# Mutations in an antibody Fv designed against a Roadblock/LAMTOR2 domain

The target was a Roadblock/LAMTOR2 domain-containing protein from Bacteria candidate phyla.

Target sequence: MKIDDFTKIPRVLGAGLVSEDGFIIEGQAKFEYDTEKLGAIAARVVNRIKNSLGVAKASAIIYTKDNVLFLRDSADGIAFVICQKDANVGLVKIRLDKFA

Starting Fv, with its heavy and light chains each numbered sequentially: VH: QVQLQQSGAELAKPGASVNLSCKASGYTFTDYLMHWVKQRPGQGLEWIGYIDPQTGDISYNQQFKDKATLTADKSSSTAYMQLSRLTYEDSSVYYCARSALITFASPGGFDVWGTGTTVTVSS VL: DVLMTQIPLSLPVSLGDQASISCRSSQNSDDPFLLNPVEWYLQKPGQSPKLLIYKTSNRASGVPDRFSGSGSGTDFTLKISRVEAEDLGVYYCFQARPGSSTFGSGTKLEIK

Structure prediction before any mutation:
């Protein structure tokens, strides 16, 4: 399953894969997202969790006013998925766990 | 070649409903969002909403949420818009237009438009 | 609701003139993850609109380099360096936002 396939899930607005240093590798979206900001945030959050807790892998689900953001370590980089608030969080998480 | 073929002109009475169609050809229908746009005679463009044919997700302009109903049929590669409870103010040309999903390296925008369907509401 | 205001509403020019059209959105995006770029469209009489500029400054395929777009935040501009007869028509800016995409009011480019 490619990260681009996440936009085929209802209520998903965009998905992408970033390197450990925060550069966008691939992805797609329904709106123009700031990929530099997203990459930097994804790398910073995941790396801070890993370093602070002393773990090899980390993930996060972040709720904002308008969106749900998923971040997850994977073999190919850090995955992010941006969803509407009414997205099926469980479905997105299950699909993201299978990503890698 | 990529085309959006819209249904023919509609004549309707106040209070009625009409169904407009937009048939896509020359590309993979489910890879693009389908938008609808209204233009009254001699006036500007108004965005009505879009449908994602892959997921069924719909987004409406708030002004049209009680007027327009968007659907899509994957098997026929056709998007539909129903306009309900027609008034004289609904007399317009209605366009469909596609937009690509934005890859982080590729363009966006409405790159292909239909030729428009004229709806006339009169008694 | 977001309004897109275009100035001027009518822009009379002579062929060969430079033209400049402004588009202003009524508010900044509240979503910290979105860029809210502007697209520009030209509609000639009796025709469907045609995409000229996407992502604020990128020319669509086949659009001459005399067209340029710029801007950020709430203020955006389309410039035509030397107006030709084929450039006449109505120009619209457009901004996509979740749930509130909107066209500008339009600017008619016409001969003096």
């Amino acid at each position: 399953m490619k990260i681009d396939d996440f936009t085929k899930i209802p209520r998903v607005l965009g998905a992408g894969l970033v390197s450990e240093d925060g550069f966008i590798i691939e992805g797609q979206a329904k709106f123009e997202y700031d990929t530099e900001k997203l990459g930097a945030i994804a790398a910073r959050v995941v790396n801070r969790i890993k370093n602070s807790l002393g773990v090899a892998k980390a993930s996060a689900i972040i709720y904002t006013k308008d969106n749900v953001l998923f971040l997850r370590d994977s073999a190919d980089g850090i995955a992010f998925v941006i969803c509407q608030k009414d997205a099926n969080v469980g479905l997105v998480k299950i699909r993201l766990d299978k990503f890698a | 070649q990529v085309q959006l073929q819209q249904s023919g002109a509609e004549l309707a009475k106040p209070g009625a409903s009409v169904n407009l169609s937009c048939k896509a050809s020359g590309y993979t229908f489910t890879d693009y969002l389908m938008h609808w746009v209204k233009q009254r005679p001699g006036q500007g463009l108004e965005w009505i909403g879009y449908i994602d044919p892959q997921t069924g997700d719909i987004s409406y302009n708030q002004q049209f949420k009680d007027k327009a109903t968007l659907t899509a049929d994957k098997s026929s590669s056709t998007a539909y818009m129903q306009l309900s409870r027609l008034t004289y103010e609904d007399s317009s040309v209605y366009y469909c237009a596609r937009s690509a999903l934005i890859t982080f390296a590729s363009p966006g925008g409405f790159d292909v438009w239909g030729t428009g369907t004229t709806v006339t509401v009169s008694s | 609701d977001v309004l897109m205001t275009q100035i001027p509403l009518s822009l009379p020019v002579s062929l060969g003139d430079q033209a400049s059209i402004s588009c202003r959105s009524s508010q900044n995006s509240d979503d910290p993850f979105l860029l809210n770029p502007v697209e520009w469209y030209l509609q000639k009489p009796g025709q469907s609109p045609k995409l000229l500029i996407y992502k604020t400054s990128n020319r669509a395929s086949g659009v001459p380099d005399r067209f340029s777009g710029s801007g950020s935040g709430t203020d955006f501009t389309l410039k035509i360096s030397r107006v030709e007869a084929e450039d006449l028509g109505v120009y619209y800016c457009f901004q996509a936002r979740p749930g509130s995409s909107t066209f500008g009011s339009g600017t008619k480019l016409e001969i003096k």

All structures and binding effects were predicted by computation, not measured.

## Trial 1: light D31L and light L34S

In the starting design, light D31 grazed target N67 and light L34 rested against target Y33. For D31L with L34S, the model expected binding to fall sharply. Light L31 packed against target Y33 and N67, but light S34 only brushed target Y33 and D34. Light F33 also left target Y33, and light P32 lost its backbone hydrogen bond to target K37, suggesting that the light-chain loop had loosened.

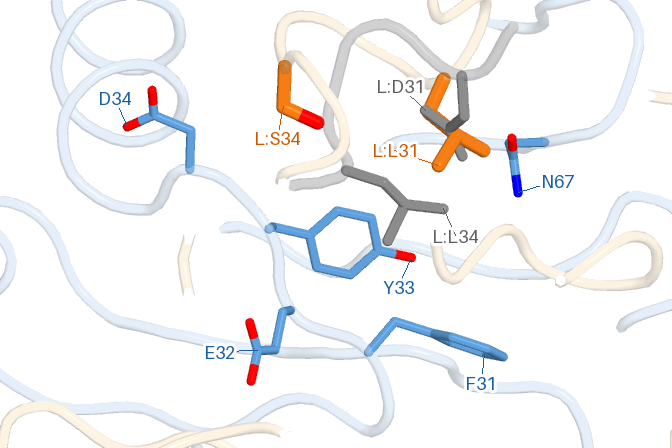
Light D31L and L34S near target Y33, D34 and N67, with old side chains gray, new ones orange and target residues blue. These views use one predicted model apiece and draw its polar contacts as dashes; the description keeps to bonds found in a majority of the models.

## Trial 2: heavy D57Y and light F33I

Heavy D57 formed salt bridges with target R11 and K30, while light F33 lay among target Y33, K37, L38, I41 and L69. The pair of mutations was predicted to weaken binding greatly. The Fv shifted, heavy Y57 met target L13, K30 and Q84, and light I33 made no stable contact. Losing the charge, the aromatic ring or both could have been responsible.

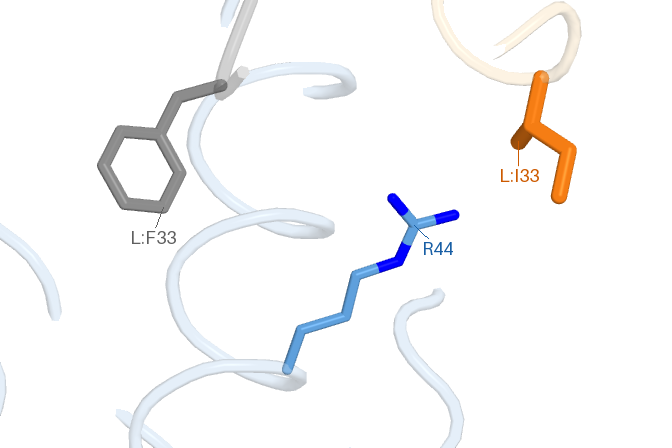
Light F33I near target R44, with the old binder superimposed on the new pose.

## Trial 3: heavy T55W and light K55H

Heavy T55 sat against target K8 and P10, and light K55 formed a salt bridge with target E32. As modelled, these mutations were a large loss for binding. The Fv could not be placed reliably, so the new contacts were unknown. Tryptophan may have been too bulky, and a mostly neutral histidine would be a poorer partner for glutamate.

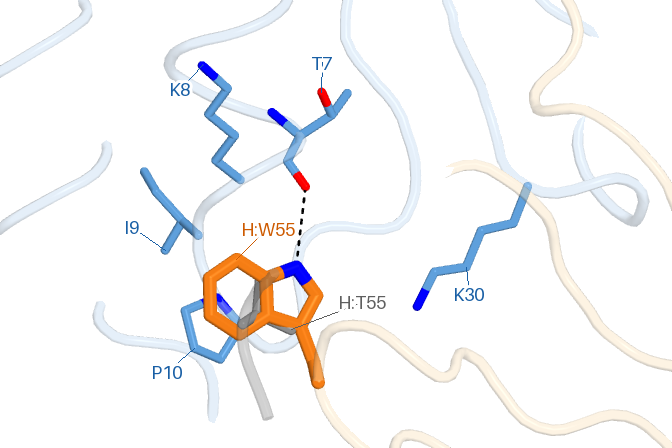
Heavy T55W with target K8, P10 and K30.

## Trial 4: heavy Q54R and heavy L101N

Heavy Q54 touched target K8, and heavy L101 lay against target Q28 and K30. For this variant, the predicted affinity declined. Heavy R54 added hydrogen bonds to target T7 and Q28, but heavy N101 kept only target Q28, and heavy T55 left target P10. The new polar bonds, which compete with water, may not have repaid the lost packing.

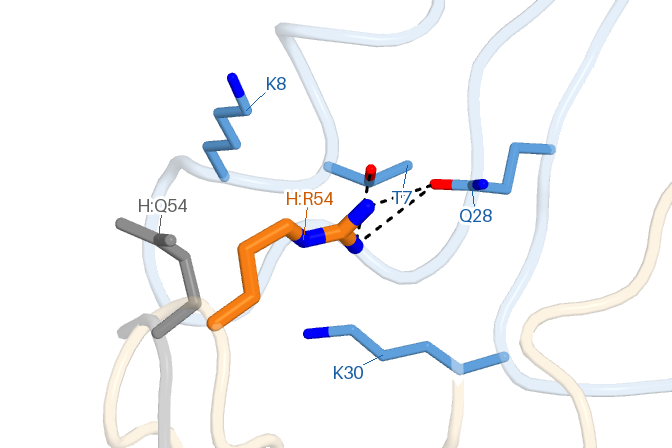
Heavy Q54R with target T7, K8 and Q28.

## Trial 5: heavy I102P and light L34Q

Heavy I102 contacted target F31 and E32 and shared a backbone hydrogen bond with target A29; light L34 touched target Y33. The computed effect of the mutations on binding was negative. Heavy P102 kept the backbone bond but left target E32, and light Q34 found no lasting partner. The backbone bond between light F33 and target D34 also disappeared, suggesting a looser hold on this target loop.

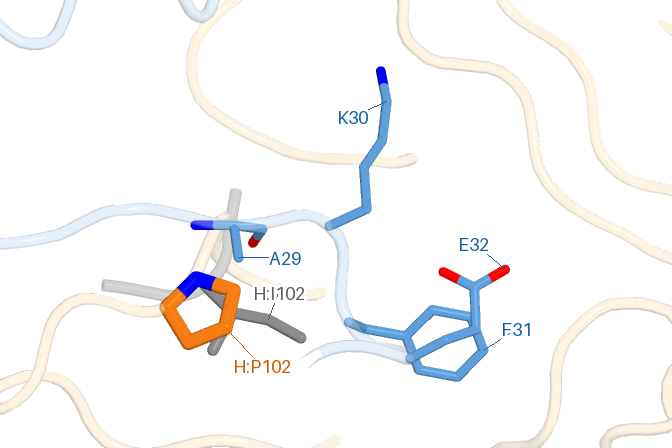
Heavy I102P with target A29, F31 and E32.

## Trial 6: heavy L33H and light P37I

Heavy L33 rested on target K30, and light P37 on target E32. For L33H with P37I, the model expected binding to fall. Both new residues kept those partners, while light P98 gained target L13 and heavy T55 lost target P10. These small changes did not explain the decline.

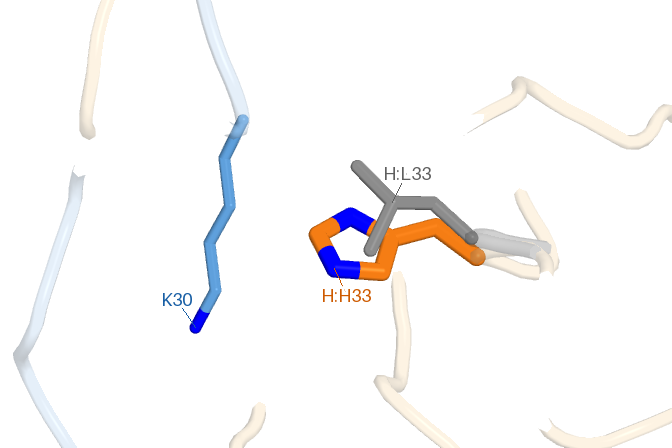
Heavy L33H with target K30.

## Trial 7: heavy L101N and light K55I

Heavy L101 contacted target Q28 and K30, and light K55 paired with the charge of target E32. Together, the mutations were predicted to weaken binding greatly. No reliable model of the complex emerged. Heavy L101N had accompanied a smaller loss in trial 4, which cast suspicion on removal of the lysine, although neither mutation was tested alone.

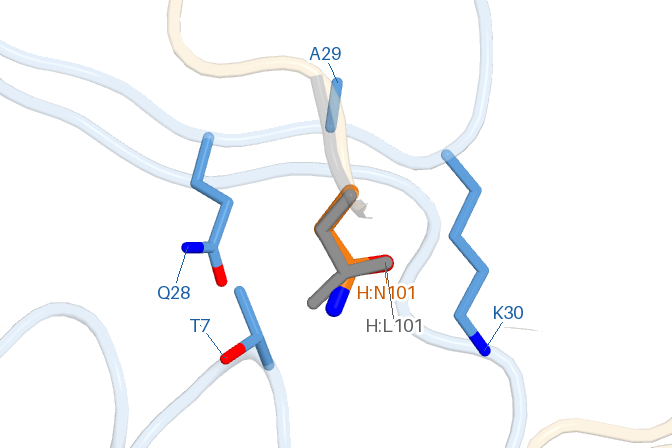
Heavy L101N with target Q28, A29 and K30.

## Trial 8: heavy L33M and light R97Q

Heavy L33 lay against target K30, while light R97 only skimmed target F31. As modelled, these mutations made little difference to binding, and the starting design remained the running best. The Fv moved, bringing heavy M33, H35 and W47 against target F31 but breaking the salt bridge between heavy D57 and target R11. The added packing may have offset this and other losses.

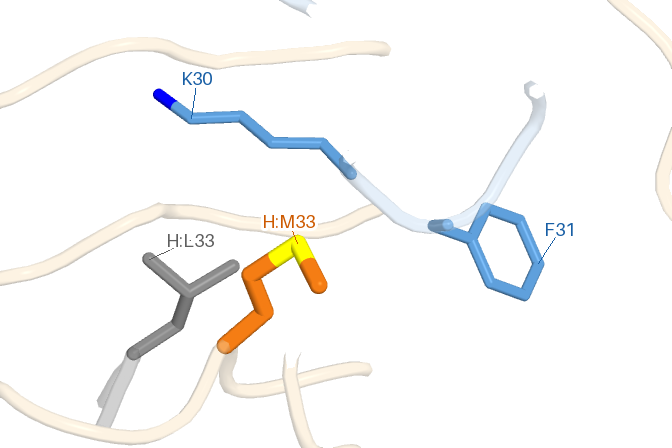
Heavy L33M with target K30 and F31.

## Trial 9: light L35E and light R97L

Light L35 lay along target E32, Y33 and D34, with a backbone hydrogen bond to the first of these; light R97 grazed target F31. For this variant, the predicted affinity held roughly steady, and it was not carried forward. In a shifted pose, light E35 and L97 made only marginal contact. Heavy L33, H35 and W47 gathered around target F31, perhaps compensating.

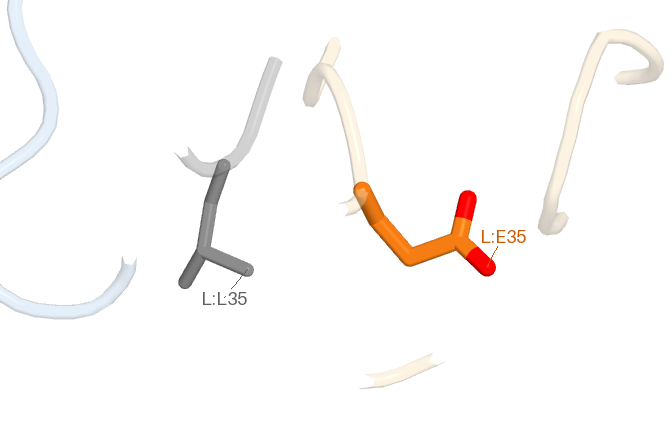
Light L35E, with the old binder superimposed on the new pose and no target residue near enough to draw.

## Trial 10: heavy T55D and heavy F104L

Heavy T55 touched target K8 and P10, and heavy F104 reached target I24, G27, T35 and F80. The computed effect on binding was strongly negative. Heavy D55 gained a salt bridge to target K30 but left target P10, and heavy L104 had no persistent contact in this variant. The cost may have come from lost packing or from adding an acid near heavy D52 and D57, which already paired with target K30.

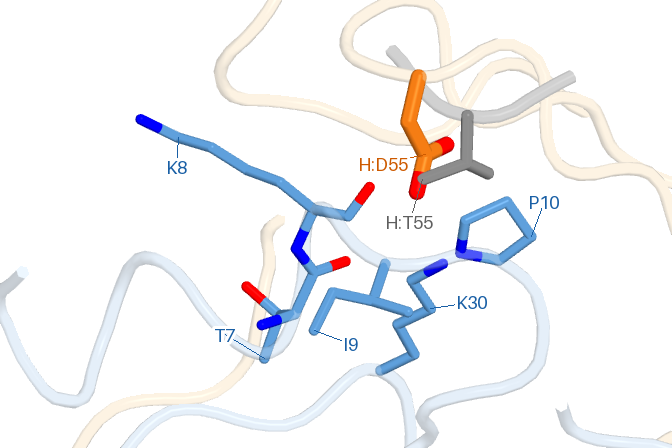
Heavy T55D with target K8, P10 and K30.

## Trial 11: heavy A105N and light A96L

Heavy A105 had no stable target contact, and light A96 touched target F31. For A105N with A96L, the model expected binding to rise, and this variant became the running best. Heavy N105 likewise made no stable contact, while light L96 stayed against target F31. The larger leucine plausibly covered that ring better, though an indirect contribution from the asparagine could not be excluded.

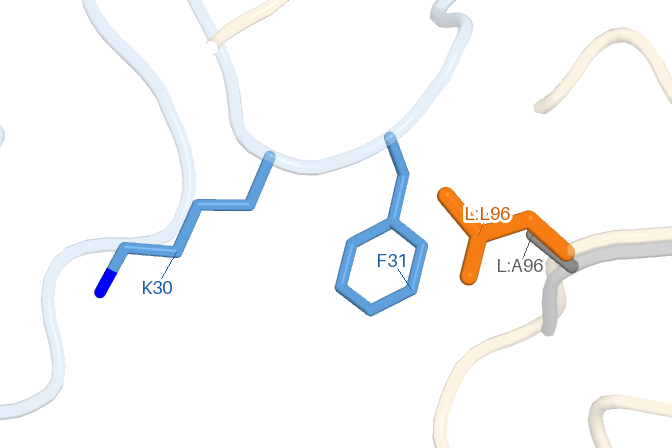
Light A96L with target K30 and F31.

## Trial 12: heavy I102M and light K55I

In the new running best, heavy I102 contacted target A29, F31 and E32, and light K55 lay against target E32 without a salt bridge. The mutations were predicted to weaken binding greatly. Heavy M102 kept the backbone bond to target A29 but lost target F31, while light I55 still touched target E32. Poorer coverage of the ring and removal of a positive charge beside the glutamate were both plausible causes.

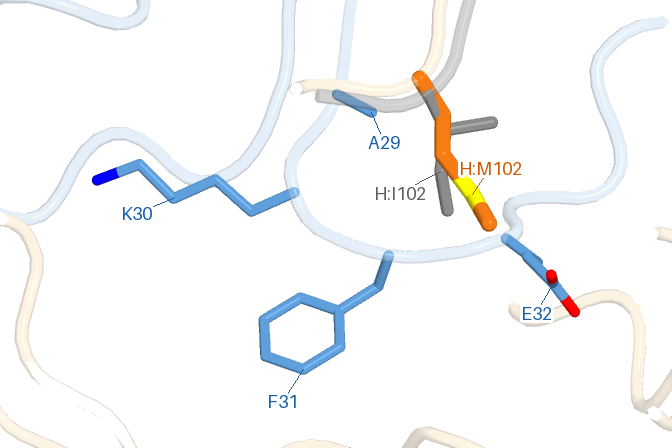
Heavy I102M with target A29, F31 and E32.

## Trial 13: heavy A100P, light P32E and light L96A

Heavy A100 had no lasting target contact, the backbone of light P32 bonded to target K37, and light L96 rested on target F31. As modelled, the combination was a loss for binding. Heavy P100 gained no contact, light E32 lost the hydrogen bond and sat near the like-charged target D66, and light A96 still touched target F31. Charge repulsion and the return to a small alanine may each have contributed.

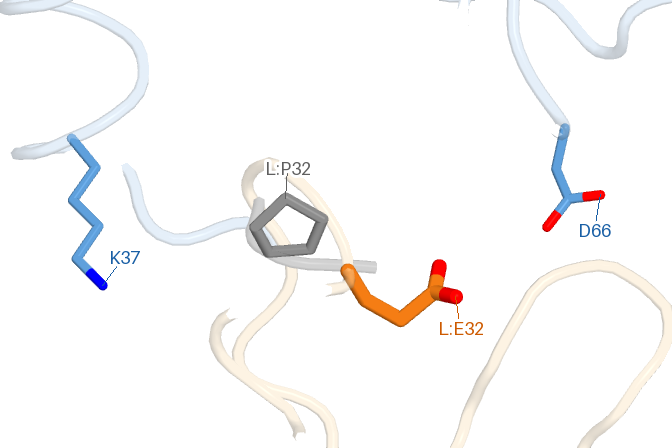
Light P32E with target K37 and D66.

## Trial 14: heavy G108S and heavy F110M

Neither heavy G108 nor heavy F110 touched the target consistently. For this variant, the predicted affinity improved, and both mutations joined the running best. Neither new residue made a stable target contact, so the contacts did not explain the gain. An effect on the shape or flexibility of their loop, CDR-H3, was possible.

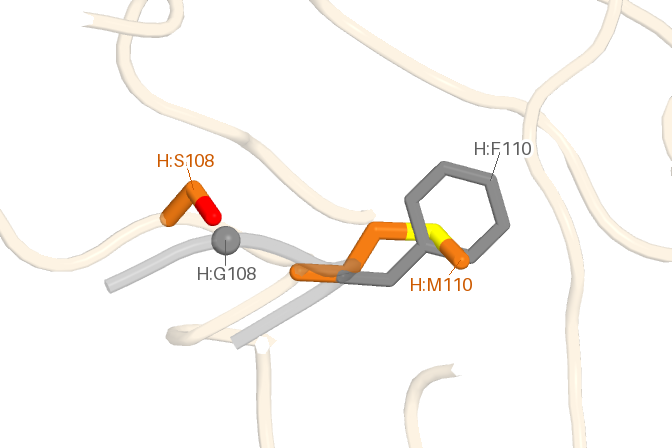
Heavy G108S and F110M, with no target residue near enough to draw.

## Trial 15: light L34H and light L35F

Light L34 now contacted target F31 and Y33, while light L35 lay against target Y33 and D34 and bonded to the backbone of target E32. The computed effect of the mutations on binding was negative. Both new residues retained these contacts, leaving the cause unclear. Flat rings may have fitted this surface less well than leucines.

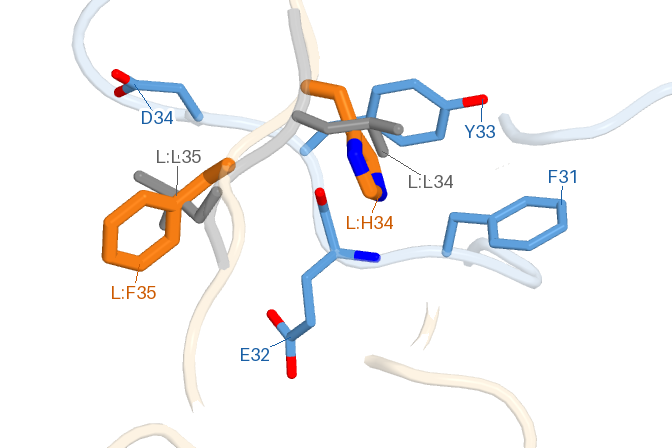
Light L34H and L35F with target F31, E32, Y33 and D34.

## Trial 16: heavy F104L, light D30P and light P37K

In the running best, heavy F104 touched target I24 and E26, light D30 had no stable partner, and light P37 touched target E32. For these mutations, the model expected binding to rise, and all were kept. Heavy L104 held both contacts, so leucine could engage the target in this setting, unlike in trial 10. Light P30 stayed clear of the target, light K37 lay against target E32, and light F33 exchanged target I41 for T64 and I82. Proline may have stiffened the light-chain loop and lysine may have complemented the glutamate, but no mutation could be credited alone.

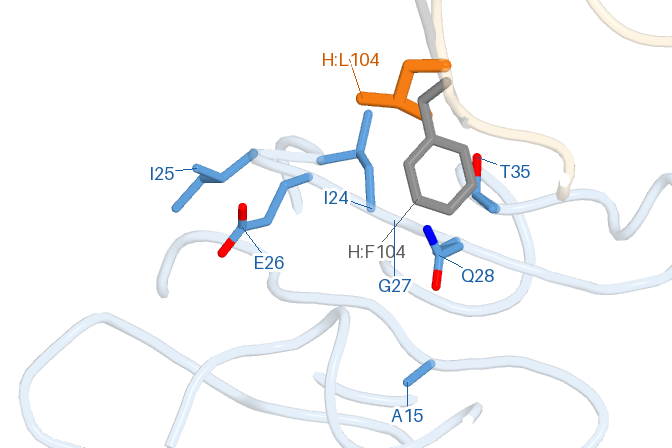
Heavy F104L with target I24, E26, G27 and T35.

## The overall best design

The design from trial 16 was the overall best and was predicted to bind far better than the start, with a confidently modelled interface. It carried heavy F104L, A105N, G108S and F110M, and light D30P, P37K and A96L.

Final sequence: VH: QVQLQQSGAELAKPGASVNLSCKASGYTFTDYLMHWVKQRPGQGLEWIGYIDPQTGDISYNQQFKDKATLTADKSSSTAYMQLSRLTYEDSSVYYCARSALITLNSPSGMDVWGTGTTVTVSS VL: DVLMTQIPLSLPVSLGDQASISCRSSQNSPDPFLLNKVEWYLQKPGQSPKLLIYKTSNRASGVPDRFSGSGSGTDFTLKISRVEAEDLGVYYCFQLRPGSSTFGSGTKLEIK

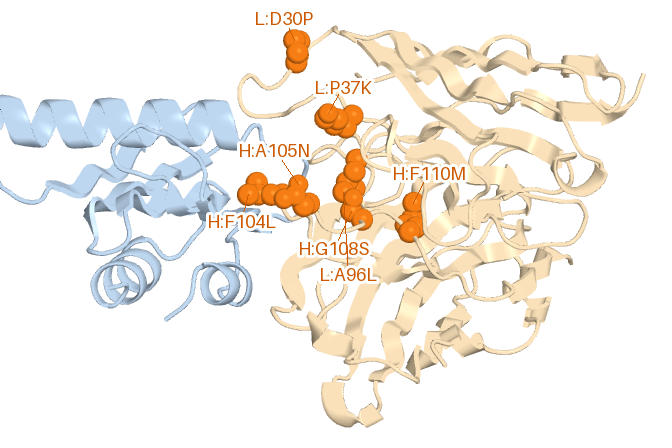
The final complex, with the target pale blue, the binder pale orange and side chains that differ from the start as orange spheres.

## What the predictions favored

The predictions favored a hydrophobic grip on the target loop from K30 to D34. Heavy Y50 and I102 and light L34, L96 and P98 surrounded target F31, while aromatic light F33 packed against target Y33, L38, T64 and I82. Heavy I102, light L35 and light F33 added backbone hydrogen bonds to target A29, E32 and D34, respectively. Leucines at heavy 101 and 104 covered the adjoining target strand.

Complementary charges flanked this packing: acidic heavy D52 and D57 faced target K30, and basic light K37 and K55 faced target E32. Every predicted gain also included a mutation without stable target contact, so loop positions beside the interface appeared worth varying.

Because mutations were always combined, the cautions were inferences. Every variant that replaced light K55 or L34, or heavy T55, L101 or I102, was predicted to bind worse, as was the one lacking both heavy D57 and light F33. The predictions also argued against placing an acid near target D66 and against trading nonpolar packing for extra polar bonds.